User: A phenylalanine sits amid a largely hydrophobic helical surface on my target, an ImmA/IrrE family metallo-endopeptidase from Eubacterium ventriosum. How does my 65-residue minibinder meet that surface?

Target sequence: MNKGKQLETLVHFATSIGCHVSLVPLQYNDGRVKGKRIGIRATMSIDEYVHNIAHELAHIYLHTGEVDMNDKEKEAQAEGVANLIEGILEKC

Starting binder: MRASSSSSSSSAILFRRFLREVREFVESTSKRLYDGDDAADDERVARRAYDAANFAAKFLAYILA

Predicted complex (target, then binder):
């Protein structure tokens, strides 16, 4: 699956589970979450978009509410999700 | 006319590859924790990896649908 299709597929998945992904032209971070809205910095490669969207999706679905994990563990889990999703996309 | 066995075979191949990647992710995560003095509860590490894999499985199901 080419990189443009990977990004399109992931954004469609995010939409299917109730999230909204948008590109933000001014950014202090690579990405940010507010509720089910994911804002991604506008000046990144397609690979970075895919990685960061998958990362923020993990926070929405695994780290909302009270969870018994510190911030370091949460970030590691989100990176793991991003890597798994990227692996799925590469093999399709 | 569609070959249904062909579609089922492709889904099974993707699912088995996904399970292999999950196993590798769990093993890598466990090795990283054991290599430090900050050894975490094995159950806690496994649950974190399982939850990550379960979410990624939702994505795989979406692609296969």
């Amino acid at each position: 699956m080419n990189k443009g299709k990977q990004l399109e597929t992931l954004v469609h998945f995010a939409t299917s589970i109730g999230c909204h992904v948008s590109l933000v032209p001014l950014q202090y971070n690579d990405g940010r979450v507010k509720g089910k809205r994911i804002g991604i910095r506008a000046t990144m490669s397609i690979d970075e978009y895919v990685h960061n969207i998958a990362h923020e999706l993990a926070h929405i679905y695994l780290h909302t509410g009270e969870v018994d994990m510190n911030d370091k563990e949460k970030e590691a889990q989100a990176e793991g999700v991003a890597n798994l999703i990227e692996g799925i996309l590469e093999k399709c | 006319m569609r070959a249904s066995s062909s579609s089922s075979s492709s889904s099974a191949i993707l699912f088995r590859r996904f399970l292999r990647e999950v196993r590798e992710f769990v093993e890598s995560t466990s090795k990283r924790l054991y290599d430090g003095d900050d050894a975490a509860d094995d159950e806690r590490v496994a649950r974190r990896a399982y939850d990550a894999a379960n979410f990624a499985a939702k994505f795989l199901a979406y692609i296969l649908a």

Expert: The structures and binding outcomes here all come from computation, not measurement. That phenylalanine, target F13, meets F55, F59 and Y62 on the binder's second helix. The first helix lies along target G80, L84, I88 and K91, while binder R44 and R48 reach an acidic edge around target E73.

User: Call the best design so far the parent sequence. Would swapping R to D at position 44 hurt the binder's grip?

Expert: No, predicted binding holds steady, and the parent sequence stays. R44 forms salt bridges with target D68 and E73 and hydrogen-bonds to the D68 backbone. Aspartate makes no lasting contact, so those links seem dispensable.

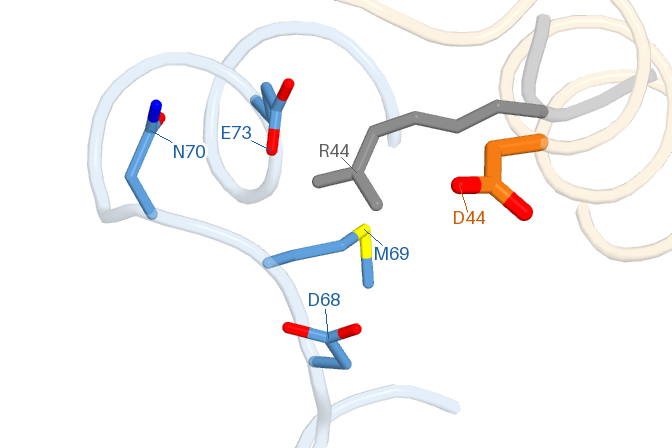
R to D at position 44, with the old side chain gray, the new one orange, and target D68, M69, N70 and E73 blue. In every panel, a dashed line is a polar contact in that particular model; a bond that most other predictions lack is treated as absent in the text.

User: Is the variant with R to F at position 44 stronger or weaker than the parent sequence?

Expert: Weaker, by prediction, so it is dropped. It has no reliable placement on the target. Since aspartate gives up the same salt bridges harmlessly, the trouble may be a bulky, oily ring at a polar edge.

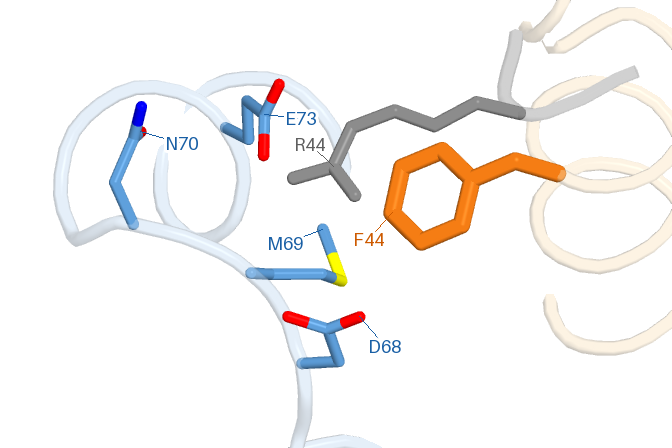
R to F at position 44, near target D68 and E73.

User: Characterise the outcome of A to W at position 56 with L to I at position 60.

Expert: Predicted binding is severely impaired. In the parent sequence, A56 touches target L84 and L60 touches target I88, but the variant finds no convincing fit. Tryptophan may be too large here, though the swaps are not tested separately.

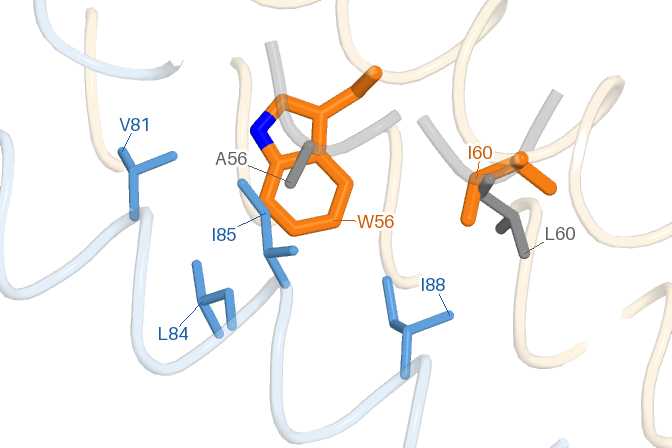
A to W at position 56 and L to I at position 60, near target L84 and I88.

User: Does Y to N at position 62 enhance binding?

Expert: No, it reduces predicted binding. The tyrosine rests against target H12, F13 and S16, and with asparagine the binder's placement becomes uncertain. A short polar amide probably cannot replace the ring's broad surface.

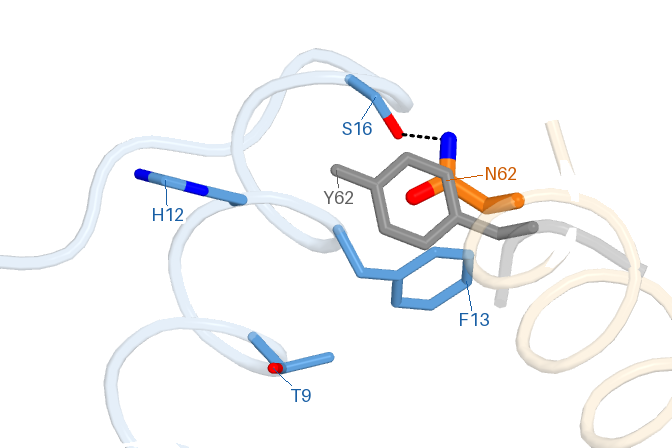
Y to N at position 62, near target H12, F13 and S16.

User: Would E to L at position 21 hurt the binder's grip?

Expert: No, it is predicted to improve it, and this becomes the parent sequence. Glutamate touches target G87 and forms a salt bridge with K91, whereas leucine touches G87 and I88. Hydrophobic coverage seems worth more here than the charge pair. Binder R17 also gains a hydrogen bond to the target's K91 backbone, while binder I63 leaves target C92.

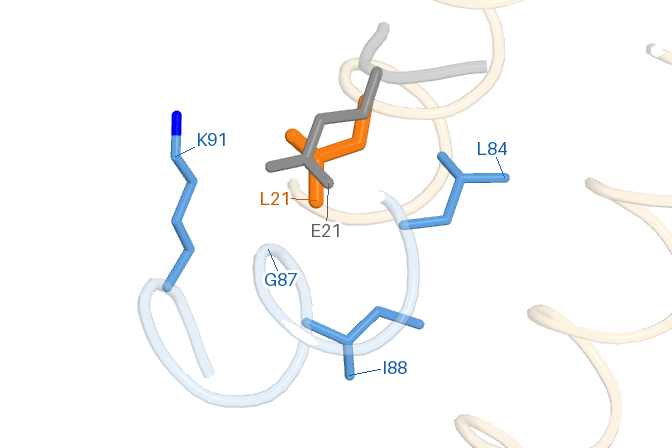
E to L at position 21, near target G87, I88 and K91.

User: Does I to A at position 13 make a stronger or weaker binder?

Expert: Neither, it is computed to be about on par, so I13 stays. Neither side chain has a steady hold on the target, which may explain the tolerance despite small shifts around target K91 and C92.

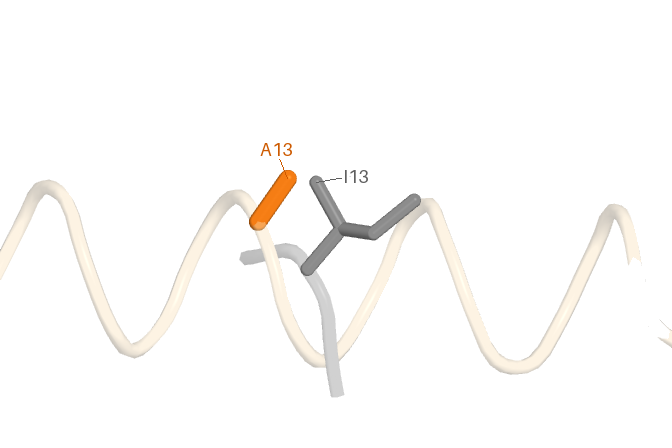
I to A at position 13, with no target residue close enough to draw.

User: Characterise the outcome of F to Y at position 59 with L to V at position 60.

Expert: Modelled binding is impaired, and the binder sits differently. F59 nestles among target T9, L10, F13, I85, I88 and L89, but tyrosine meets G80 instead, and valine loses leucine's contact with I88. A hydroxyl may be unwelcome in that oily pocket, though the shorter valine could also contribute.

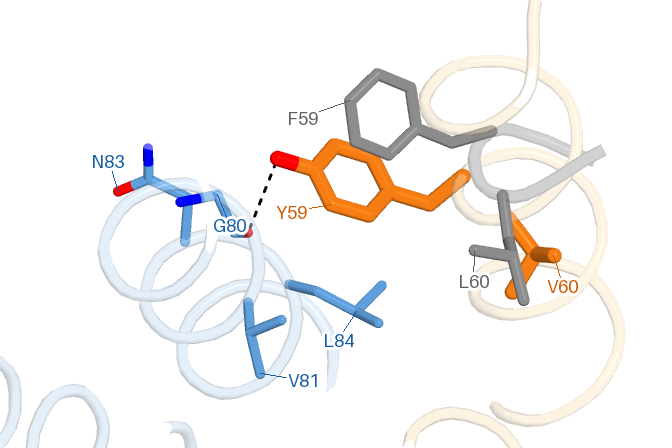
F to Y at position 59 and L to V at position 60, with the old binder laid onto the new pose near target G80 and L84.

User: Does F to L at position 25 enhance binding?

Expert: No, predicted binding is essentially unaltered, and F25 stays. Both side chains lie against target G80 and L84, suggesting that this spot does not require a ring.

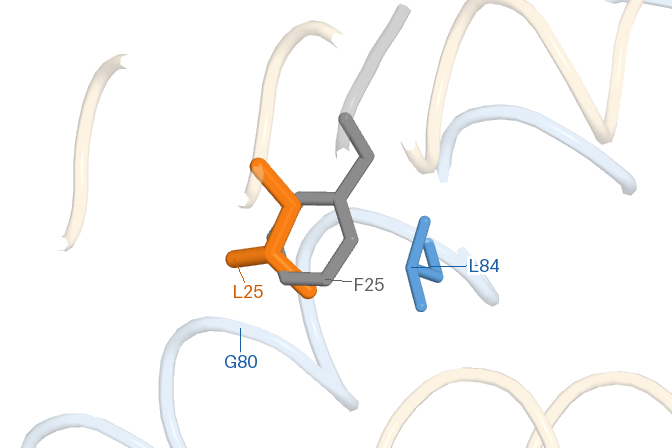
F to L at position 25, near target G80 and L84.

User: Would F to D at position 59 with I to F at position 63 hurt the grip?

Expert: Yes, it is expected to weaken binding greatly, and no dependable complex emerges. I63 only grazes target T9, I88 and L89, whereas F59 fills the hydrophobic pocket. Putting a charge there is the likelier problem, though it is not isolated.

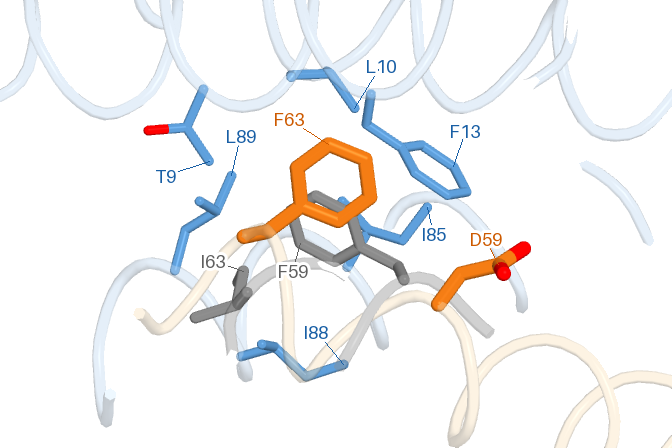
F to D at position 59 and I to F at position 63, laid onto the earlier pose near target F13, I88 and L89.

User: Take L to S at position 21, R to H at position 44 and A to Y at position 52. Stronger or weaker?

Expert: Far weaker in the prediction, with no trustworthy placement. The swaps remove the leucine against target G87 and I88 and the arginine linked to D68 and E73. Binder A52 just brushes target L62, Q77, V81 and L84, so tyrosine may crowd them. Any of these could matter.

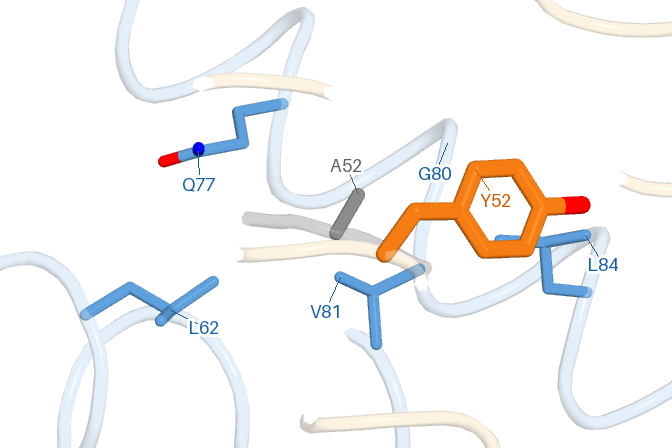
A to Y at position 52, laid onto the earlier pose near target L62, Q77, V81 and L84.

User: Characterise R to L at position 44, A to D at position 52 and A to G at position 53 together.

Expert: Computed binding is severely impaired, and the complex is uncertain. Beyond removing R44's polar links, the variant changes two alanines that skim target L84. Aspartate may bury a charge and glycine may loosen the helix, but their effects cannot be separated.

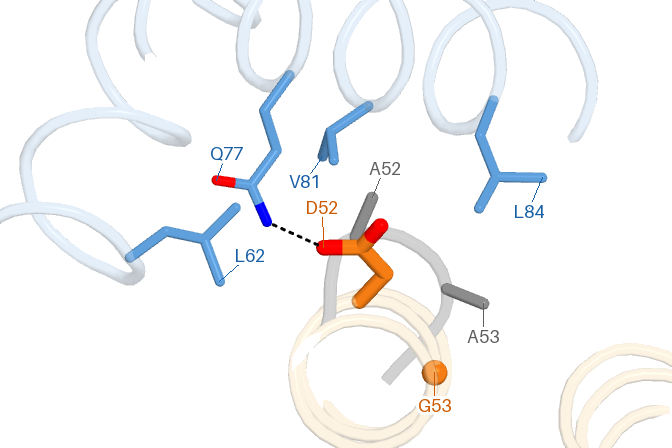
A to D at position 52 and A to G at position 53, near target Q77, V81 and L84.

User: Does F to Y at position 25 with R to N at position 48 enhance binding?

Expert: Yes, it enhances predicted binding, and both swaps join the parent sequence. Tyrosine keeps the contacts with target G80 and L84. Asparagine still touches target M69 and keeps the backbone hydrogen bond to Q77. Such similar contacts do not explain the gain.

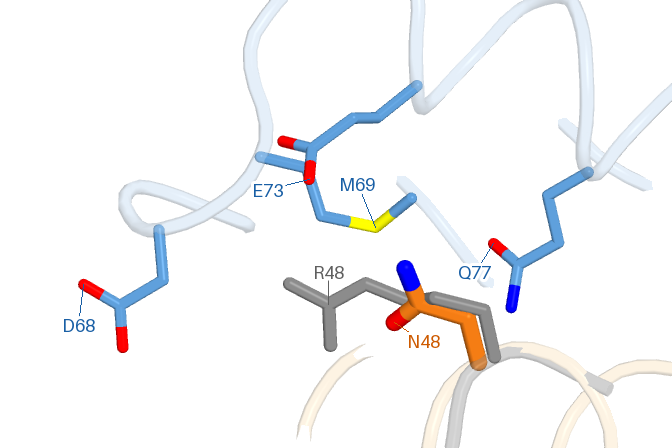
R to N at position 48, near target M69, E73 and Q77.

User: Would S to R at position 30 hurt the grip?

Expert: No, the modelled grip improves, and the swap is kept. Neither residue steadily touches the target, but binder L33 now meets target K72 and A76, and binder Y34 hydrogen-bonds to target E73. The benefit looks indirect, perhaps through settling the end of the first helix.

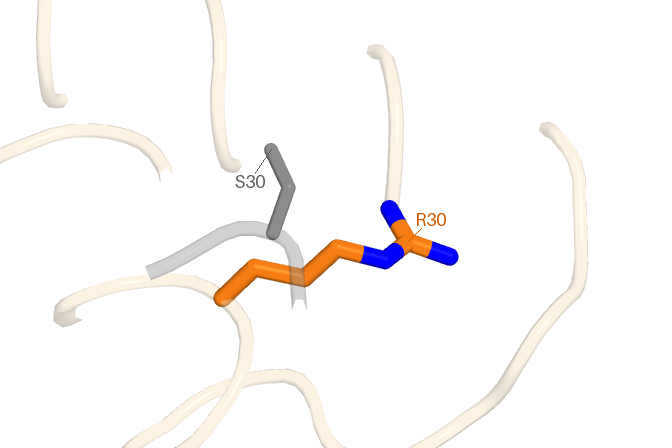
S to R at position 30, with no target residue close enough to draw.

User: Is the variant with A to M at position 3 and K to I at position 58 stronger or weaker?

Expert: Stronger, as predicted from its structure, so it becomes the parent sequence. Position 3 has no steady contact either way. Lysine touches target F13, while isoleucine reaches both F13 and Y61, although binder F59 loses target T9 and L10. A nonpolar side chain plausibly suits those rings, but neither swap is tested alone.

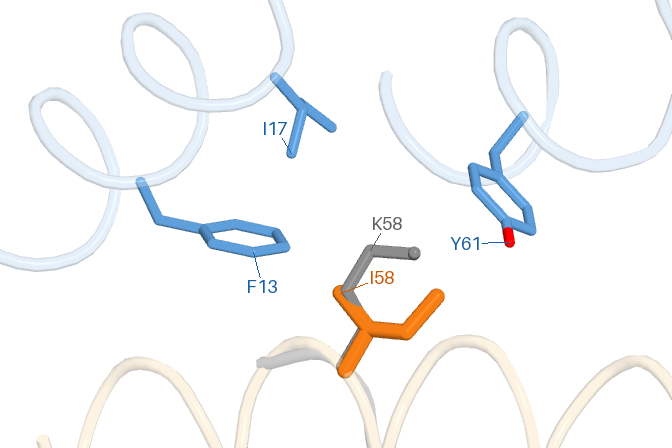
K to I at position 58, near target F13, I17 and Y61.

User: Characterise the outcome of F to L at position 18 with A to V at position 56.

Expert: Predicted binding is severely impaired. Leucine loses the ring's contact with target I88, while valine keeps L84 and adds V81. Binder L14 and L21 also let go of target K91 and G87, respectively, suggesting a poorly seated first helix. This pair alone cannot show which swap is responsible.

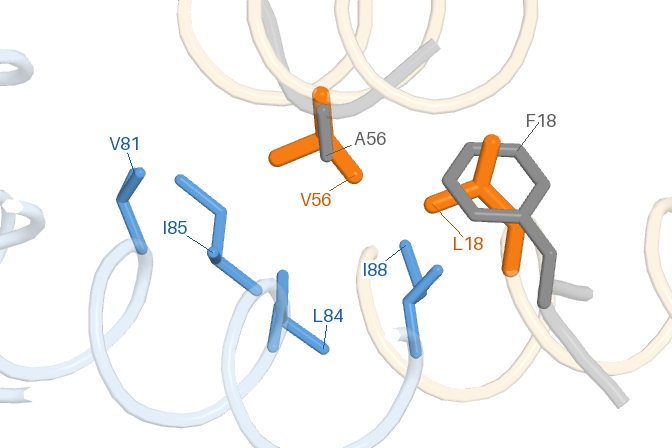
A to V at position 56 and F to L at position 18, near target V81, L84 and I88.

User: Does R to K at position 17 with F to G at position 59 enhance binding?

Expert: No, it sharply reduces computed binding and leaves no credible arrangement. Lysine retains the positive charge that arginine holds near target K91. Glycine removes the ring among target F13, I85, I88 and L89, which is probably the costlier change.

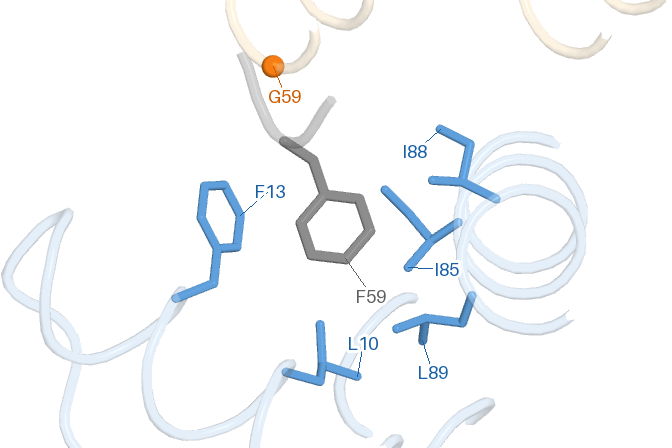
F to G at position 59, laid onto the earlier pose near target F13, I85, I88 and L89.

User: Would Y to I at position 62 hurt the grip?

Expert: Yes, it is predicted to weaken binding greatly. Tyrosine spans target H12, F13 and S16, whereas isoleucine reaches only F13. Binder I58 also loses target F13, and binder N48 loses contacts with target Q77. With asparagine faring poorly too, the ring's shape and reach seem important.

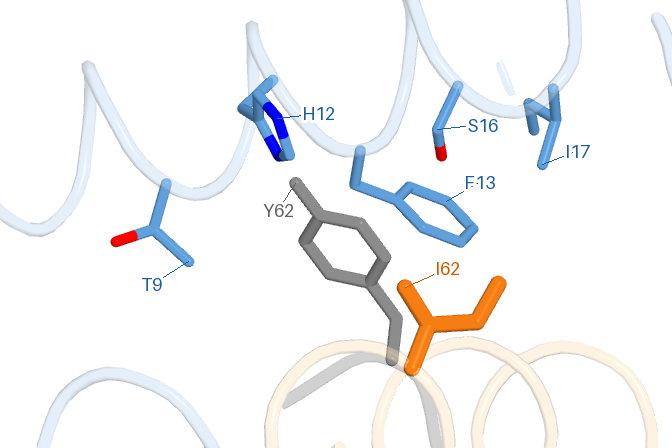
Y to I at position 62, near target H12, F13 and S16.

User: Take R to E at position 17, A to V at position 56 and I to L at position 63. Stronger or weaker?

Expert: Stronger in the prediction, and all three enter the parent sequence. Glutamate still touches target K91 and may relieve repulsion between positive charges. Valine stays against target L84, while leucine only skims C92, isoleucine's former partner. Binder L21 gains target L84 and binder F55 gains target A58, though binder L60 leaves target I88. No single swap can take the credit.

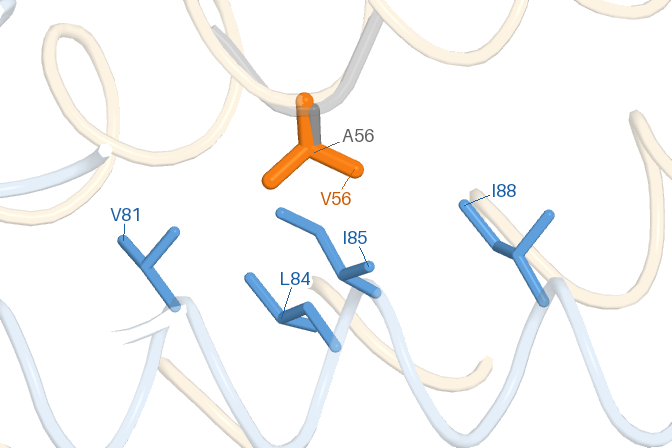
A to V at position 56, near target V81, L84, I85 and I88.

User: Does F to L at position 18 with D to R at position 42 enhance binding?

Expert: No, it greatly reduces predicted binding. Position 42 has no steady contact in either form. Leucine merely grazes target I88, where phenylalanine sits snugly, and binder L14 and L21 again lose contacts. Both variants carrying L18 fare badly, which points to the missing ring, though neither isolates it.

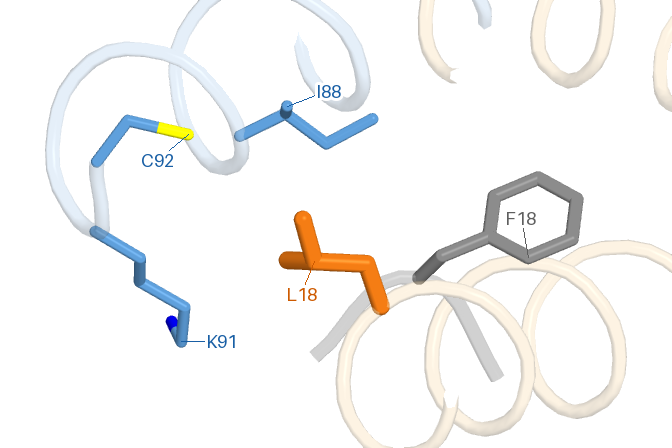
F to L at position 18, near target I88, K91 and C92.

User: Which design comes out best overall?

Expert: The current parent sequence, which has a confidently modelled interface and is predicted to bind far better than the start: MRMSSSSSSSSAILFREFLRLVREYVESTRKRLYDGDDAADDERVARNAYDAANFVAIFLAYLLA

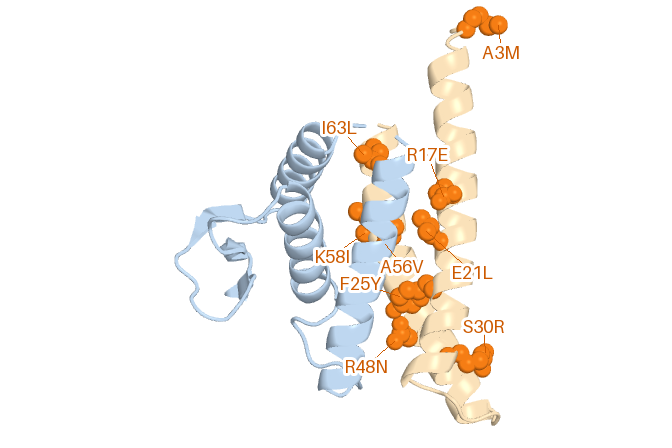
The whole final complex, with the target pale blue, the binder pale orange and side chains that differ from the start as orange spheres.

User: What does this target want from a binder?

Expert: The predictions favor a hydrophobic cluster around target F13. On the binder, that means F59 in the pocket lined by target I85, I88 and L89, Y62 reaching target H12 and S16, and F55 and I58 alongside target Y61, although F55 is never varied. On the first helix, they favor the F18 ring against target I88, leucine at position 21, and a ring or leucine at position 25.

The edges appear more accommodating. The best design places binder E17 beside target K91, binder Y34 by target E73 and binder N48 by target Q77, while the salt bridges of binder R44 look optional. Compact residues seem to suit the middle, with alanine at positions 52 and 53 and alanine or valine at 56.

Although much of the evidence comes from combined swaps, the predictions argue against bulk at binder positions 52 and 56, charge at 52 or 59, phenylalanine at 44, an added hydroxyl at 59, and removing the rings at 18, 59 or 62.